Target, a putative quinol monooxygenase from Pontibacter (possibly one domain of it): MLYIIGIIKIQSEAIETLLALFEPLVSATRLEPGCHRYEVHRTTSDPAVFIMMEEFQSEEDFQAHSQSEHFQKFASSIQPLLAEPLQIYITQQIF

Starting binder, a nanobody (VHH): QVQLVESGGGSVQAGGSLRLSCAASGYTSSIGIIGWFRQAPGKEREGVAALTKIIGIPYYADSVKGRFTVSLDNAKNTVYLQMNSLKPEDTALYYCAALKSYNLLEFMRGEVDYWGQGTQVTVSA

Modelled complex:
């Protein structure tokens, strides 16, 4: 099981655009056979900061997700909207 | 240990193109992010473009968006920077860099684990 934490800080004027982009991404990703968890959380302290909480069966499944049309479309769409570069942590459970 | 070796630098007229290469060797499985910095004369080193190795998400500095493209050949452990529509302001020493984590924010700030020696790009008016 591969666990991913992603941190997205968006430009304030692009928040509604990002919310609309999440919908097709989340819907398609949850249909992937290797996807066990795919959630979008917004921080309570900053409405422009979003945290992705993801679980994939294997590294191969996560790589397949990253190469999918729905992910690539999302990634290219948010590039001009970011307030800062993405922070991504690929983790393994140890407790 | 990771070694990074840049190539492809040179001189070109404004509006021209160059393609930089960075060959990574050694313990390359530890690399999460690989990409490019540049340092113009009298300026601080700045992040240009980065790529998350497994995920394939690129990131670009605003000054190069739409003109530069970063790509990776995983089989060769080689990252490329395709530079189009070059301007005199793009003149700099270009460095390859790598970071063990996947934190693009750290990378673009220059908080990296490995640096290349650099390759010169000169753009004439």
């Amino acid at each position: 099981m591969l666990y991913i934490i992603g941190i997205i800080k968006i430009q304030s004027e692009a928040i509604e655009t990002l919310l609309a982009l999440f919908e097709p991404l989340v819907s398609a990703t949850r249909l992937e056979p290797g996807c066990h968890r795919y959630e979008v959380h917004r921080t309570t302290s900053d409405p422009a900061v979003f945290i992705m909480m993801e679980e994939f069966q294997s590294e191969e499944d996560f790589q397949a997700h990253s190469q999918s049309e729905h992910f690539q479309k999302f990634a290219s769409s948010i590039q001009p909207l970011l307030a800062e570069p993405l922070q991504i942590y690929i983790t393994q459970q140890i407790f | 240990q990771v070694q990074l070796v840049e190539s492809g630098g040179g001189s070109v007229q404004a509006g021209g193109s160059l393609r930089l290469s960075c060959a990574a060797s050694g313990y390359t499985s530890s690399i999460g992010i690989i990409g490019w910095f540049r340092q113009a004369p009298g300026k601080e080193r700045e992040g240009v473009a980065a790529l998350t190795k497994i995920i394939g998400i690129p990131y670009y500095a605003d000054s190069v968006k739409g003109r530069f493209t970063v790509s990776l050949d995983n089989a060769k452990n080689t990252v490329y920077l395709q530079m189009n529509s070059l301007k005199p302001e793009d003149t700099a020493l270009y460095y390859c860099a790598a970071l063990k984590s996947y934190n693009l924010l750290e990378f673009m700030r220059g908080e990296v684990d490995y640096w290349g020696q650099g390759t010169q790009v000169t753009v004439s008016a």

The site spans target helix residues F62, S66, F71, A75, I78 and Q79, a loop from L82 to L86, and a strand from Q87 to I90. The binder's CDR2 lies against the helices and loop, while CDR3 follows the loop into the strand. Numbering is sequential along each chain, with no antibody scheme applied.

All structures and changes in binding are computational predictions, not measurements. Each round modifies the incumbent, the best design so far, and substitutions are always in the binder.

## Round 1: Y59F

Y59 in CDR2 rests on the target's L82 and P85. With phenylalanine there, the design scores below the incumbent and has no reliable pose. Only the hydroxyl has been removed, which suggests that this group helps seat the ring against the loop.

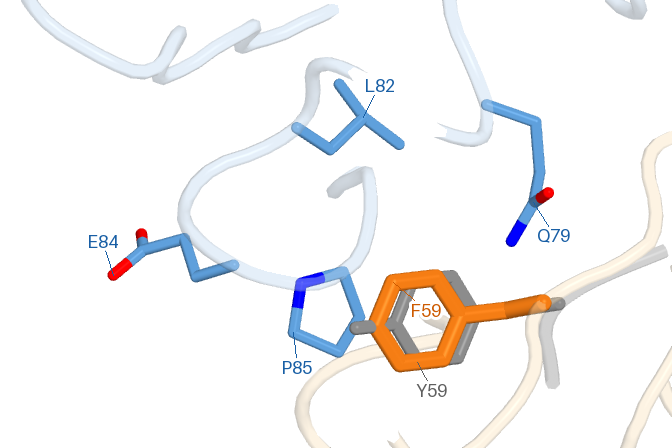
Y59F beside target Q79, L82, E84 and P85, with the old side chain gray, the new one orange and target residues blue. These views use one predicted model apiece and draw its polar contacts as dashes; a bond that most other predictions lack is treated as absent in the text.

## Round 2: I34M+I54L

I34 in CDR1 has no lasting target contact, and I54 in CDR2 only grazes the target's E59, Q63, S66 and Q67. The pair scores above the incumbent and is carried forward.

L54 packs against E59 and Q63, while M34 stays off the target. Leucine branches farther from the backbone than isoleucine and may reach the surface more easily, but the two effects cannot be separated.

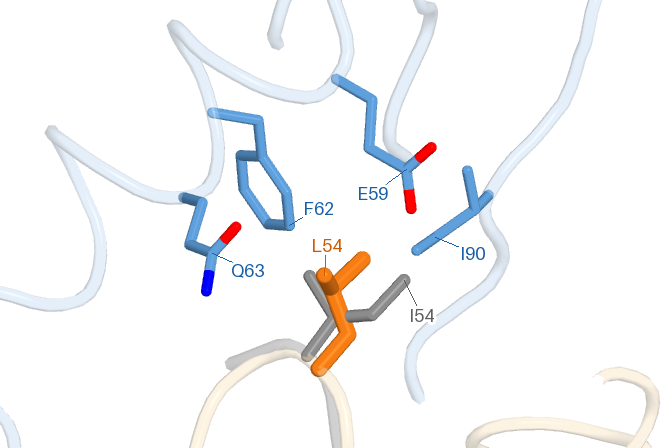
I54L with target E59, F62, Q63 and I90.

## Round 3: I33T+M108W

I33 in CDR1 makes no consistent contact, while M108 in CDR3 lies on the target's P85. This variant scores above the incumbent and replaces it.

T33 remains off the target, and W108 keeps P85. Elsewhere, binder L54 gains I90, I57 gains Q79 and Y59 gains E84, while L54 loses E59, I55 loses S66 and L104 stops packing on L86. Tryptophan's broad ring plausibly suits proline, though either substitution could drive the shift.

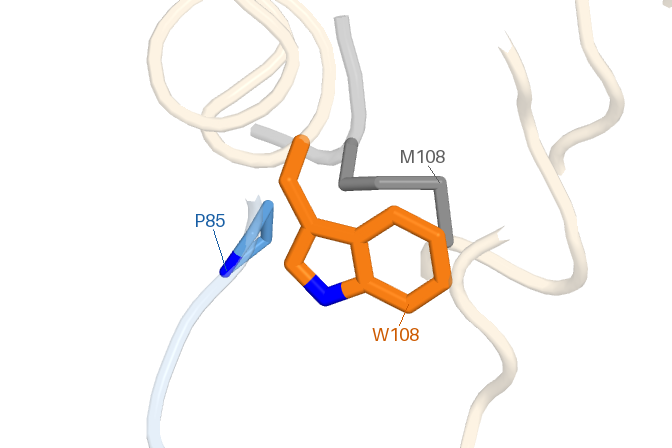
M108W with target P85.

## Round 4: Y102E

Y102 in CDR3 covers I88 and I90 on the target strand. Glutamate scores below it, so tyrosine stays. E102 retains I88 but loses I90, and a shorter, charged side chain is probably a poor cover for two hydrophobic residues.

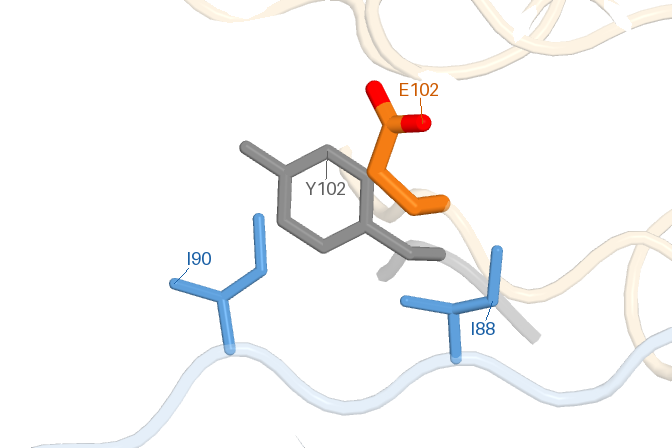
Y102E with target I88 and I90.

## Round 5: L99K

L99 in CDR3 has no persistent contact with the target. The lysine variant scores above the incumbent and takes its place. K99 makes no persistent contact either, so the contacts do not explain the gain. An indirect effect on the shape of CDR3 is possible.

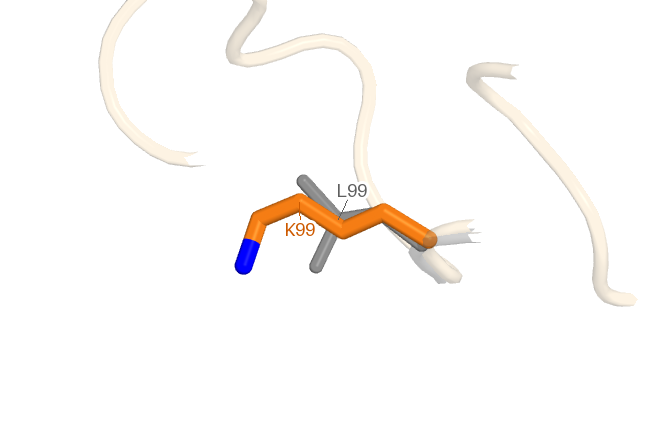
L99K, with no target residue near enough to draw.

## Round 6: S29D

S29 in CDR1 does not engage the target. Aspartate scores about level with serine, and the incumbent stands. D29 is also out of contact, which may be why the added charge matters little.

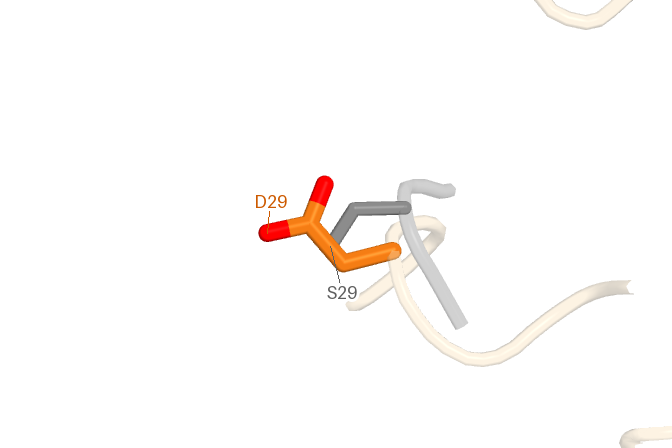
S29D, with no target residue close enough to show.

## Round 7: N103Y

N103 in CDR3 hydrogen-bonds to the target's Q87 and Y89 and packs against Q87. Tyrosine drops the design far below the incumbent, and no dependable pose emerges. Asparagine's compact amide can both donate and accept hydrogen bonds, in a geometry that a large ring probably cannot reproduce.

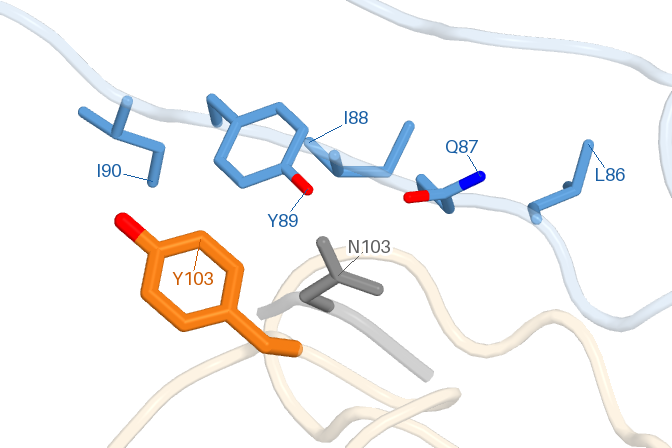
N103Y with target L86, Q87, I88, Y89 and I90.

## Round 8: Y102R+W108M

In the incumbent, Y102 packs on the target's I88 and I90 and forms a backbone-to-backbone hydrogen bond with I88. W108 sits on P85. The combination scores far below the incumbent.

R102 and M108 preserve all these contacts, while binder L54 picks up Q63 and Y59 loses L82. Such small changes hardly explain so large a drop. A charge beside the isoleucines and the loss of the ring on P85 may both contribute.

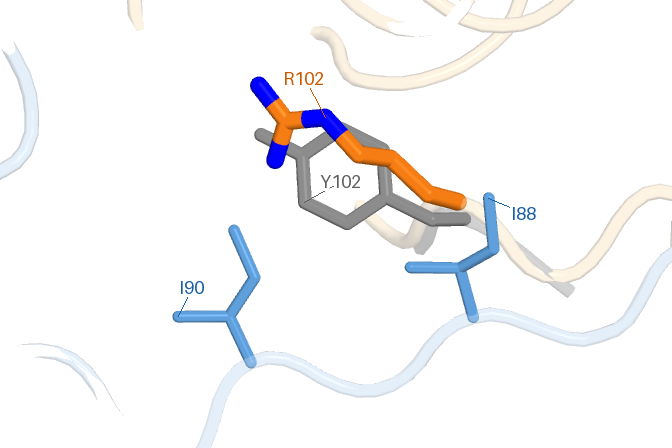
Y102R with target I88 and I90.

## Round 9: L54V+Y102F

L54 now nestles against the target's F62, I88 and I90, and Y102 shares the two isoleucines. These conservative substitutions together score below the incumbent.

F102 keeps tyrosine's contacts, including the backbone bond. V54 holds I88 and I90 but loses F62, and binder P58 loses its backbone hydrogen bond to Q79. Valine may be too short, although the missing hydroxyl at 102 could also matter.

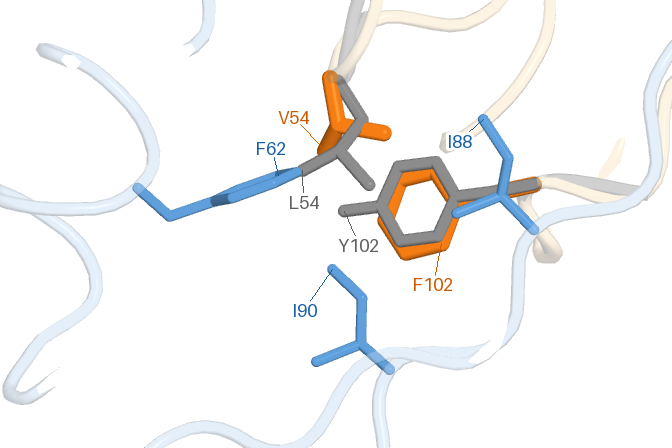
Y102F and L54V with target F62, I88 and I90.

## Round 10: I57P+Y59E

I57 in CDR2 packs among the target's A75, I78, Q79 and L86. Y59 lies on L82, E84 and P85 and, in this incumbent, hydrogen-bonds to the backbone of A83. The variant falls far below the incumbent and cannot be placed with confidence.

Proline may distort CDR2, while glutamate removes the ring and brings a negative charge near the target's E84. Either could be responsible.

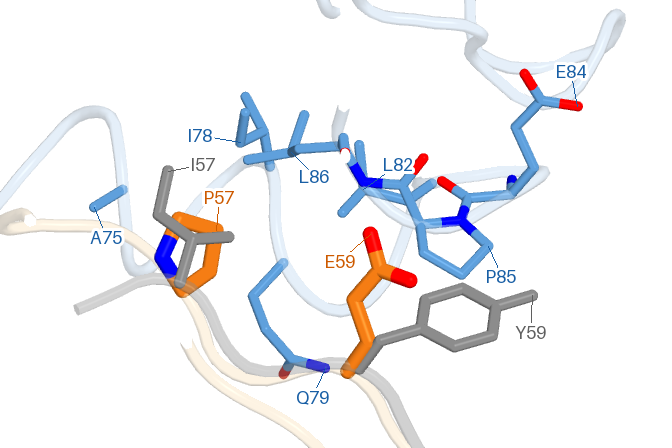
I57P and Y59E laid onto the incumbent's pose, with target A75, I78, Q79, L82, E84, P85 and L86.

## Round 11: L54Q+Y59V

L54 contacts the target's F62, I88 and I90, while Y59 spans the loop from L82 to P85. Changing both leaves the design far below the incumbent.

Q54 trades its hydrophobic packing for a backbone hydrogen bond to S66. V59 touches only P85, and binder Y102 loses its backbone bond to I88. One new polar contact seems poor compensation for lost packing at both positions.

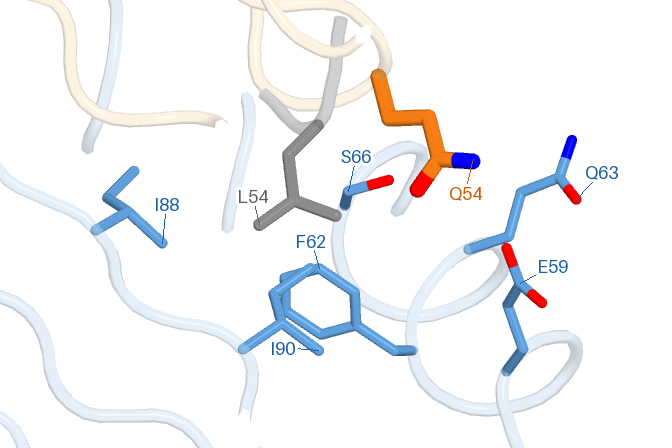
L54Q with target E59, F62, Q63, S66, I88 and I90.

## Round 12: N103K

N103 supplies the hydrogen bonds to the target's Q87 and Y89. Lysine scores far below asparagine, with no trustworthy pose. It is longer, charged and unable to accept a hydrogen bond through its side chain. Taken with N103Y, this points to a need for a small, precisely placed polar group.

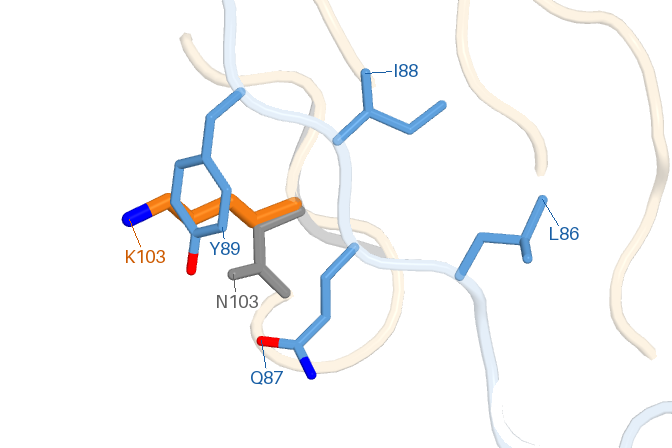
N103K laid onto the incumbent's pose, with target L86, Q87, I88 and Y89.

## Round 13: Y59K+L104T

Y59 packs along the target loop and bonds to A83. L104 in CDR3 touches P85 and shares a backbone hydrogen bond with L86. The result scores far below the incumbent, and its placement is uncertain.

Lysine could in principle pair with the target's E84, but it lacks tyrosine's flat face, and threonine offers P85 less nonpolar surface. Their separate costs are unknown.

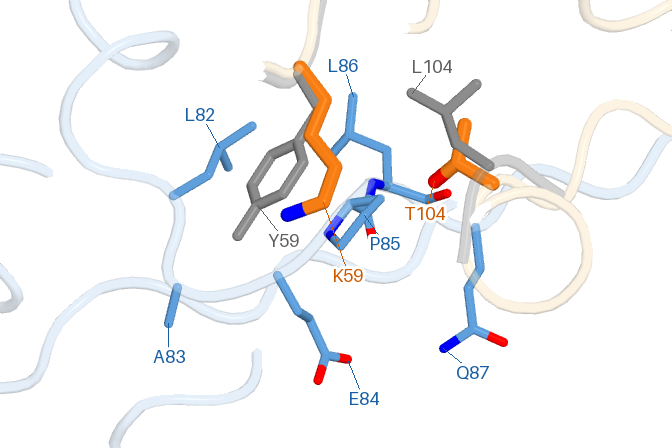
Y59K and L104T laid onto the incumbent's pose, with target L82, A83, E84, P85, L86 and Q87.

## Round 14: L104F+L105Y

Both CDR3 leucines pack on the target's P85 and make backbone hydrogen bonds with L86, and L105 also reaches E84 and Q87. The aromatic pair lands far below the incumbent, without a convincing pose. Backbone bonds need a close approach, which one or both bulky rings may obstruct.

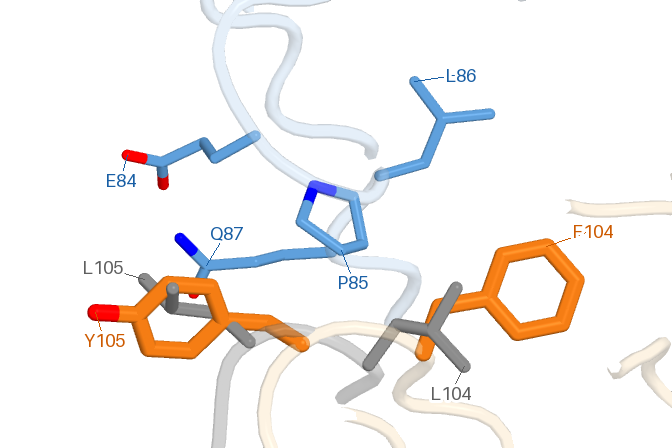
L105Y and L104F with target E84, P85, L86 and Q87.

## Round 15: I57F+Y59V

I57 sits against the target's A75, I78, Q79 and L86, and Y59 covers the neighboring loop. This design scores far below the incumbent.

F57 keeps its predecessor's contacts apart from Q79, and V59 again reaches only P85. Binder L54 loses F62, and Y102 loses its backbone bond to I88. That bond also disappears in round 11, so the shared Y59V is a plausible cause, leaving the effect of F57 unclear.

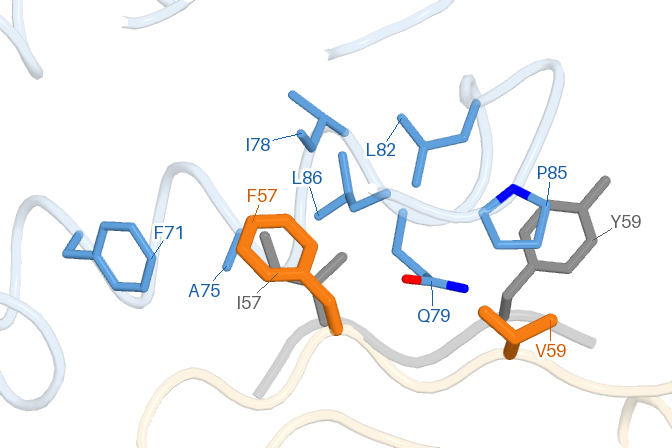
I57F and Y59V with target F71, A75, I78, Q79, L82, P85 and L86.

## Round 16: L54Y+N103H

L54 packs on the target's F62, I88 and I90, while N103 bonds to Q87 and Y89. The variant scores far below the incumbent and yields no reliable pose. Tyrosine may crowd the hydrophobic patch, and histidine may misplace the hydrogen bonds, but neither is tested alone.

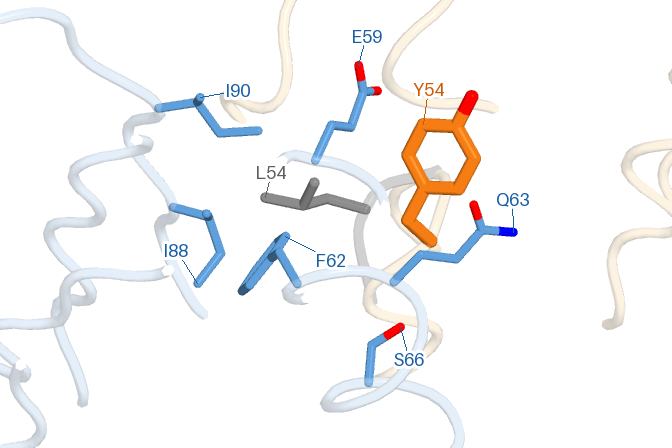
L54Y with target E59, F62, Q63, S66, I88 and I90.

## The best design

The round 5 design, I33T+I34M+I54L+L99K+M108W, is the best overall. It scores far above the start, and its interface is predicted with confidence.

Final sequence: QVQLVESGGGSVQAGGSLRLSCAASGYTSSIGTMGWFRQAPGKEREGVAALTKLIGIPYYADSVKGRFTVSLDNAKNTVYLQMNSLKPEDTALYYCAAKKSYNLLEFWRGEVDYWGQGTQVTVSA

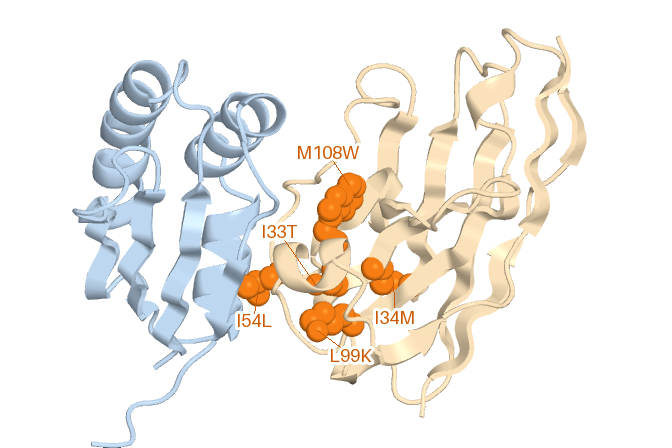
The final complex, with the target pale blue, the binder pale orange and side chains that differ from the start as orange spheres.

## What this target wants

In CDR2, the predictions favor medium-sized aliphatic side chains: L54 on the target's F62, I88 and I90, I55 on F62, F71 and I88, and I57 among A75, I78, Q79 and L86. Binder P58 and framework Y60 both meet Q79. Position 59 favors tyrosine, whose ring covers the loop and whose hydroxyl probably supplies the bond to A83.

In CDR3, they favor Y102 over the target's I88 and I90, and N103 bonded to Q87 and Y89. L104 and L105 pack on P85, as does W108, and backbone bonds from 102, 104 and 105 tie the binder to I88 and L86. Lysine is preferred to leucine at 99, for reasons the contacts do not reveal.

The predictions argue against charge at 102, larger side chains at 103 and even the loss of the hydroxyl at 59. Shorter, polar or aromatic replacements at 54, proline or phenylalanine at 57, threonine at 104 and paired rings at 104 and 105 also look unfavorable, though that evidence comes only from combined substitutions.